Interviewer: The target is a ubiquitin-like domain-containing protein from jawed vertebrates: MGRTYQVSVIGMQGEKKTIDVANSEEEFNNMTVEKFKKKLAEKLPQEASDLSALRLLYTSKQLNDTDKFSDHGIKDKAIICIIIRLPGGR

The starting binder is a nanobody: EVQLLESGGGLVQPGGSLRLSCAASGRTSDIIVMAWFRQAPGKERELVSEIYLAGITVYADSVKGRFTISRDNSKNTLYLQMNSLKPEDTAVYYCNAASRRIRASDIYWGQGTLVTVSS

How does it sit?

Designer: Numbering each chain sequentially, binder Ile32 in CDR1 meets target Cys81. In CDR2, Tyr52 lies against target Ile10 and Ile79, Ala54 against Gly14, Ile56 against Lys16, and Val58 against Ile79. Framework Phe37 touches target Ser60, to which CDR3's Asn96 hydrogen-bonds. Also in CDR3, Arg100 engages target Met12, and Ile102 meets target Ile83. All structures and binding effects here are computed, not measured.

Interviewer: Each round modifies the current lead, the best design so far. Is predicted binding preserved with p.Tyr52Trp?

Designer: No, it's reduced. Tyrosine rests on target Ile10 and Ile79, while the tryptophan variant has no reliable placement. Its larger ring may not fit.

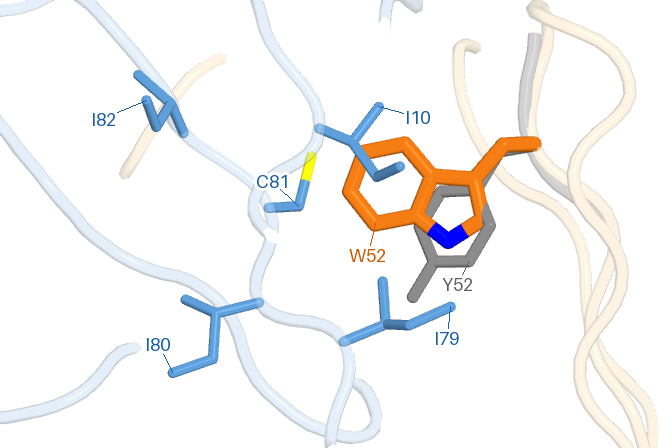
p.Tyr52Trp overlaid on the earlier pose near target Ile10, Ile79 and Cys81, with the old side chain gray, the new orange and target residues blue. Here and below, any dashes link polar atoms that lie close in one sampled model; the text follows the consensus of the predictions, so the two can differ.

Interviewer: Is p.Ile102Val + p.Ile107Tyr, both in CDR3, predicted to strengthen or weaken binding?

Designer: Weaken it. Before, Ile102 meets target Ile83, and Ile107 grazes target Leu57 and the Ser60 loop. Afterward the pose is uncertain, and either replacement could be responsible.

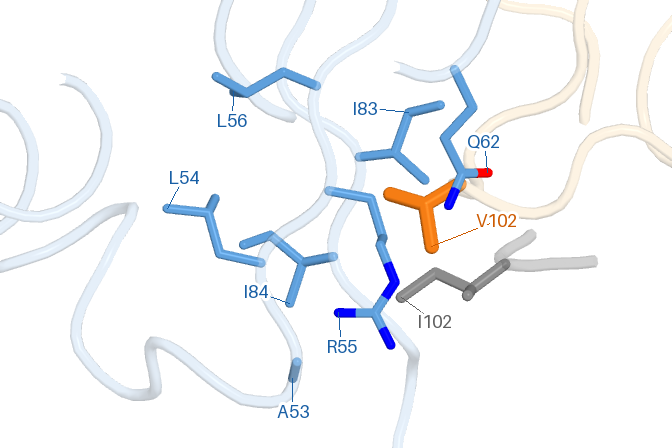
p.Ile102Val overlaid on the earlier pose near target Arg55, Ile83 and Ile84.

Interviewer: Would the nanobody bind better or worse after p.Ile56Met?

Designer: Worse, the prediction says. Isoleucine leans on target Lys16; with methionine, no dependable pose emerges. A compact, branched side chain may suit this spot better than a flexible one.

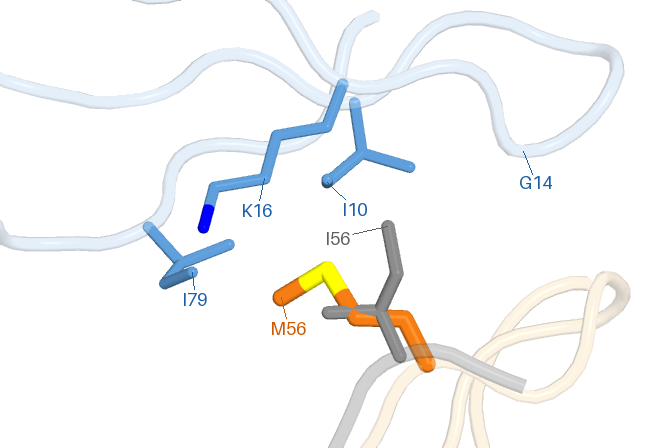
p.Ile56Met near target Ile10, Lys16 and Ile79.

Interviewer: Does predicted binding survive p.Arg100Pro?

Designer: It's reduced. Arginine lies against target Met12 and hydrogen-bonds to its backbone. Proline has no hydrogen-bond donor and restricts the loop, possible reasons, though the variant's pose is unresolved.

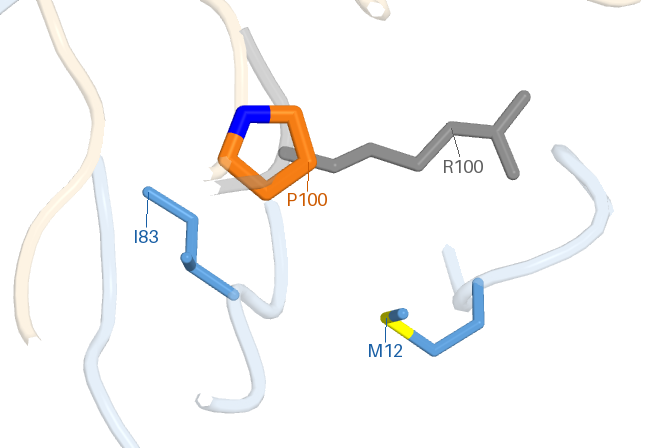
p.Arg100Pro overlaid on the earlier pose near target Met12 and Ile83.

Interviewer: Should p.Tyr52Arg strengthen or weaken binding?

Designer: It's predicted to weaken it greatly. No trustworthy pose remains, but putting a charge where the ring meets target Ile10 and Ile79 is plausibly costly.

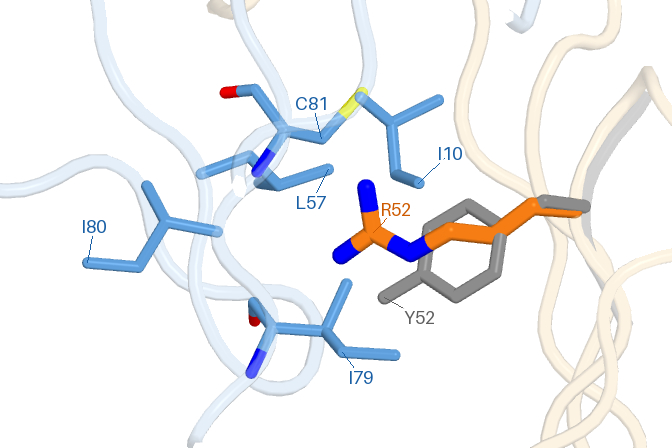
p.Tyr52Arg overlaid on the earlier pose near target Ile10, Leu57 and Ile79.

Interviewer: Better or worse after p.Tyr52Leu?

Designer: Worse, as modelled, and the placement is unclear. Leucine is nonpolar like those target isoleucines, so hydrophobicity alone seems insufficient.

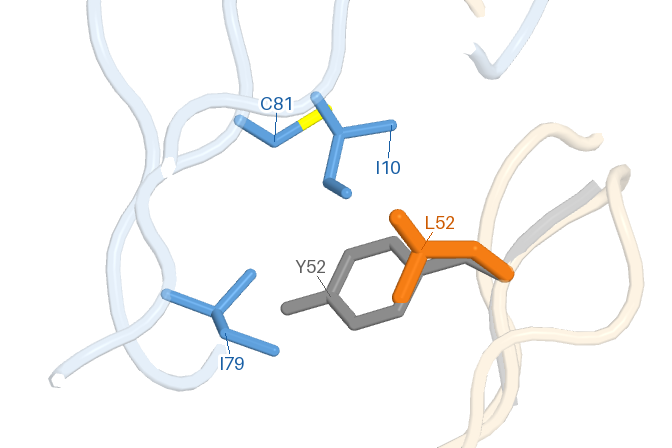
p.Tyr52Leu overlaid on the earlier pose near target Ile10, Ile79 and Cys81.

Interviewer: Is binding expected to hold with p.Tyr52Ser?

Designer: No, it's predicted to fall, again without a settled pose. Serine keeps a hydroxyl but probably cannot cover target Ile10 and Ile79. The starting design remains the current lead.

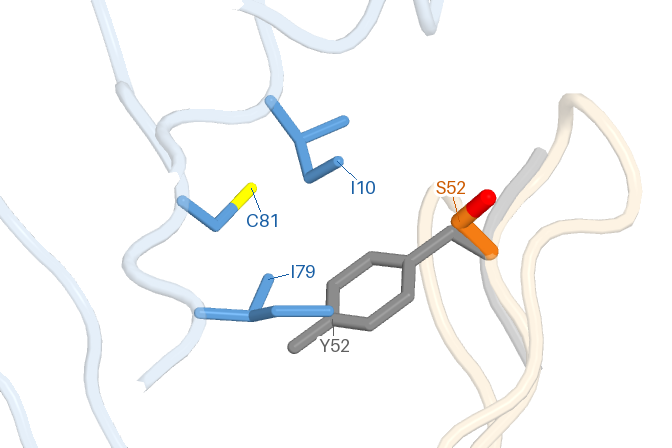
p.Tyr52Ser overlaid on the earlier pose near target Ile10, Ile79 and Cys81.

Interviewer: Is p.Ala54Gly predicted to strengthen or weaken binding?

Designer: Strengthen it greatly, making this the current lead. Alanine presses against target Gly14, whereas glycine only brushes it. Meanwhile binder Leu53 gains target Gln13, and binder Arg103 gains target Leu86. Losing the methyl group, or freeing the backbone, may let the nanobody settle better.

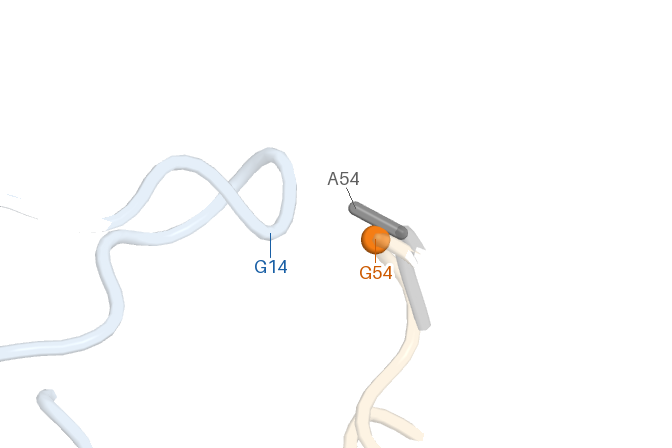
p.Ala54Gly beside target Gly14.

Interviewer: Would it bind better or worse after p.Ile107Val?

Designer: Neither; predictions are similar, so Ile107 stays. Isoleucine skims target Leu57, Ser60 and Gln62, while valine rests on Ser60, and binder Ile32 picks up target Ile10. The extra carbon seems dispensable.

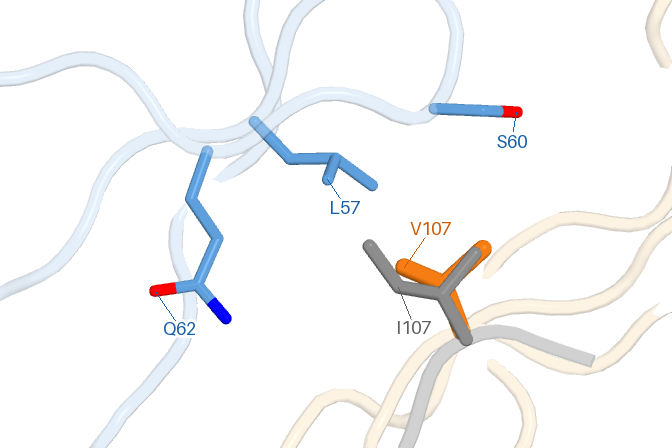
p.Ile107Val near target Leu57, Ser60 and Gln62.

Interviewer: Is predicted binding preserved with p.Ser99Leu + p.Ala104Ser in CDR3?

Designer: Preserved and improved, so both carry forward. Position 99 only grazes target Ile83 either way. Ser104 lightly touches target Gln62 and Arg85, where alanine had no lasting contact, and binder Ile102 loses target Arg55. These shifts don't explain the gain, and neither replacement can take sole credit.

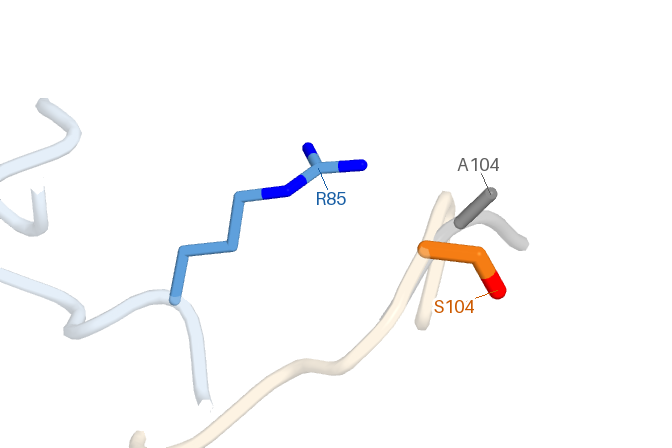
p.Ala104Ser near target Arg85.

Interviewer: Does p.Tyr52Phe strengthen or weaken binding?

Designer: It's predicted to strengthen it, and joins the current lead. Both rings contact target Ile10, Ile79 and Cys81, but binder Ile32 now reaches Ile10, and binder Val33 reaches Cys81. Taken with the earlier rounds, this suggests the nonpolar patch prefers a six-membered aromatic ring without the hydroxyl.

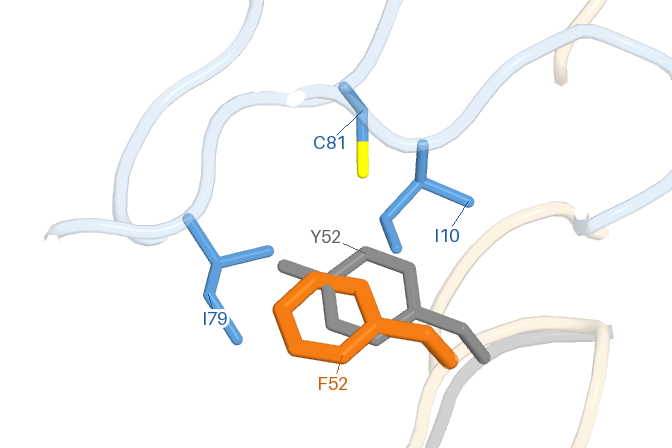
p.Tyr52Phe near target Ile10, Ile79 and Cys81.

Interviewer: Better or worse after p.Leu53Asn?

Designer: Much worse, by prediction. Leucine lies across target Gln13 and Gly14; asparagine merely brushes target Ile10 and Gly14. The polar amide apparently can't replace that nonpolar cover.

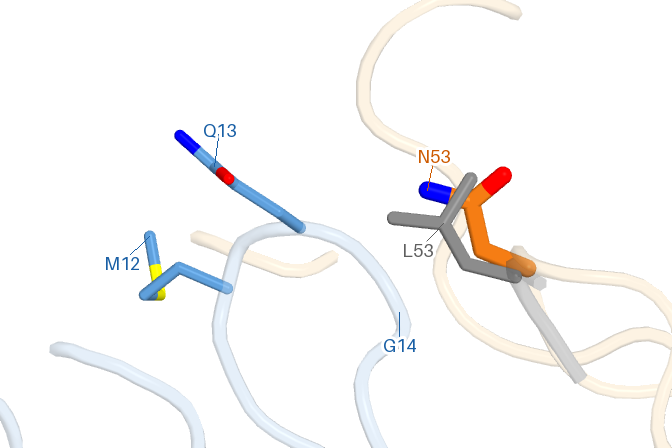
p.Leu53Asn near target Met12, Gln13 and Gly14.

Interviewer: Is predicted binding preserved with p.Arg101Pro in CDR3?

Designer: No, it drops sharply. Arginine spans target Met12 and Leu86, while proline meets target Ile83 and Arg85. Binder Ile32 trades target Ile10 for Ile83, and binder Ile56 gains Ile10, but binder Val33 and Leu53 lose target Cys81 and Gly14, respectively. The short, rigid residue seems to shift the whole fit.

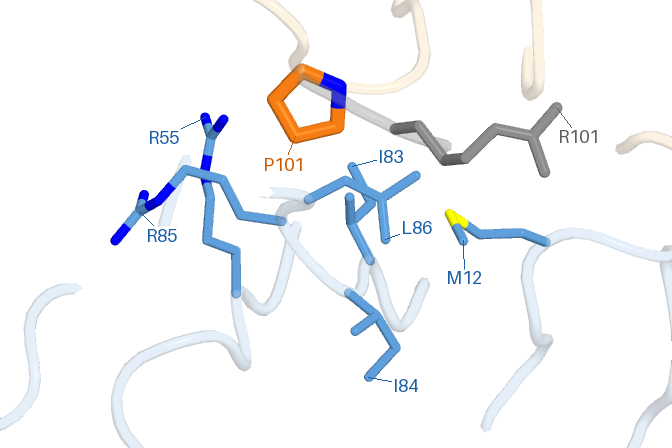
p.Arg101Pro near target Met12, Ile83, Arg85 and Leu86.

Interviewer: Is p.Ala98Thr + p.Arg100Ile predicted to strengthen or weaken binding?

Designer: Weaken it greatly. CDR3's Thr98 meets target Leu57 more fully than alanine did. Ile100 still touches target Met12, but lacks Arg100's hydrogen bond there and its backbone bond to target Ile84. Binder Val33, Leu53 and Ile107 also lose contacts. The missing bonds are plausible culprits, though this round doesn't separate the replacements.

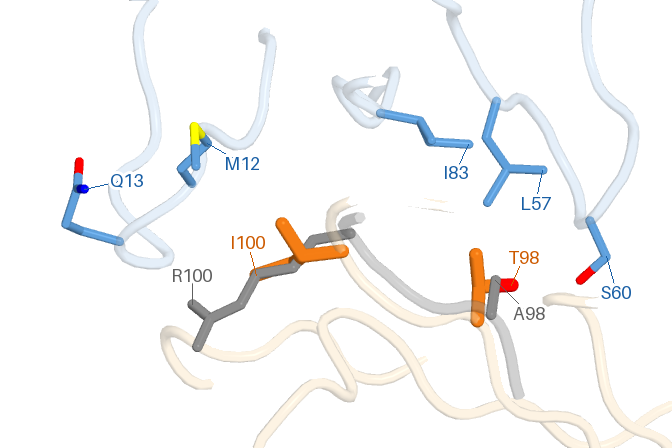
p.Ala98Thr + p.Arg100Ile near target Met12, Leu57 and Ile83.

Interviewer: Would it bind better or worse after p.Val33Ile + p.Ile102Thr?

Designer: Worse, in the model. CDR1's position 33 keeps target Cys81. Thr102 retains backbone hydrogen bonds to target Ile84 and Leu86 but gives up isoleucine's packing against Ile83 and Arg85. Binder Ile32 and Ile107 lose contacts too. Binder Leu47 gains target Thr59, and binder Asp106 gains target Ile83 and a salt bridge to Arg85, apparently without compensating. Either replacement could contribute.

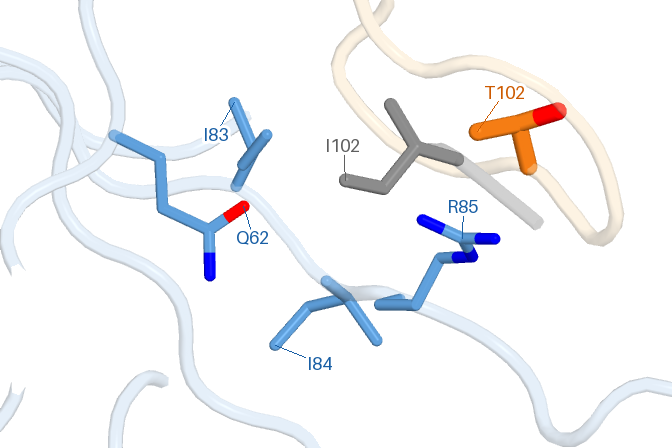
p.Ile102Thr near target Ile83, Ile84 and Arg85.

Interviewer: Is predicted binding preserved with p.Ile56Val?

Designer: Yes, essentially, and the current lead keeps Ile56. Valine holds target Lys16 and adds Ile10. Unlike methionine, it shares isoleucine's branching near the backbone, which may be what matters.

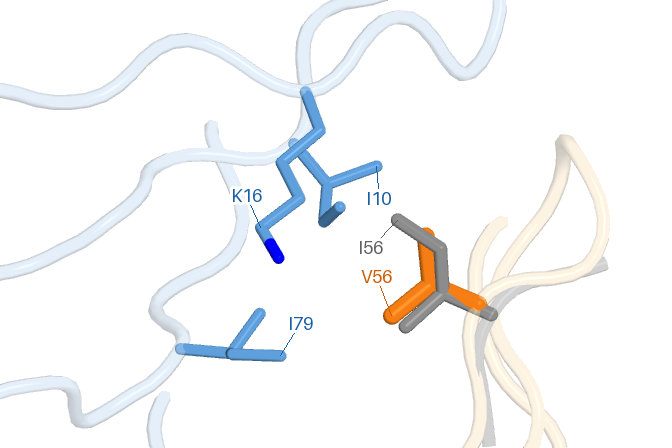
p.Ile56Val near target Ile10, Lys16 and Ile79.

Interviewer: Should p.Ile32Phe strengthen or weaken binding?

Designer: It's predicted to weaken it greatly. Phenylalanine keeps target Ile10 and Cys81, but binder Val33 loses Cys81 and binder Leu53 loses target Gln13. The ring may push its neighbors away.

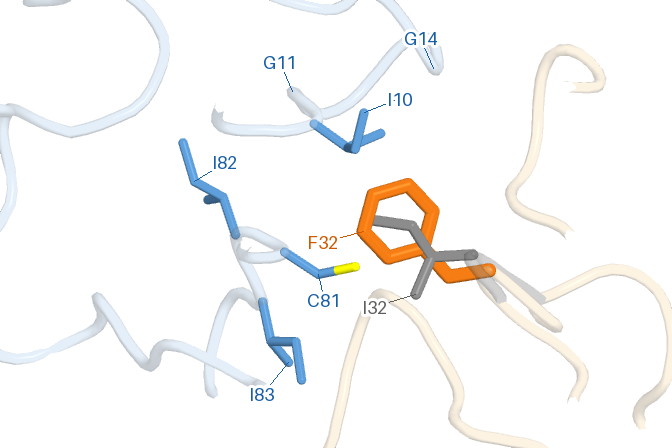
p.Ile32Phe near target Ile10, Cys81 and Ile83.

Interviewer: Which design is best overall?

Designer: The one carrying p.Tyr52Phe + p.Ala54Gly + p.Ser99Leu + p.Ala104Ser, predicted to bind far better than the start, with a confidently modelled interface: EVQLLESGGGLVQPGGSLRLSCAASGRTSDIIVMAWFRQAPGKERELVSEIFLGGITVYADSVKGRFTISRDNSKNTLYLQMNSLKPEDTAVYYCNAALRRIRSSDIYWGQGTLVTVSS

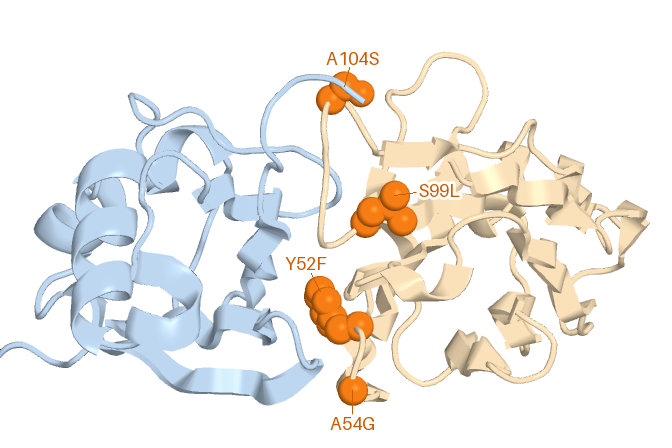
The final complex, with the target pale blue, the binder pale orange and changed side chains as orange spheres.

Interviewer: What does this target want from a binder?

Designer: The predictions favor close nonpolar cover of target Ile10, Ile79 and Cys81, shared among binder Phe52, Ile32 and Val33. Nearby, they favor binder Leu53 and Gly54 at the target's Gln13–Gly14 turn, and isoleucine or valine at 56 against target Lys16.

In CDR3, they favor keeping Arg100 and Arg101 on target Met12, and nonpolar Ile102 against target Ile83 and Arg85, with backbone hydrogen bonds to target Ile84 and Leu86. Positions 100 and 102 rest partly or wholly on paired replacements, as does the benefit of Leu99 with Ser104. Binder Phe37 and Asn96 meet target Ser60 but are untested, and 107 tolerates valine.

They disfavor bulk at binder 32, proline at 100 or 101, asparagine at 53, methionine at 56, and an oversized, charged or nonaromatic side chain at 52.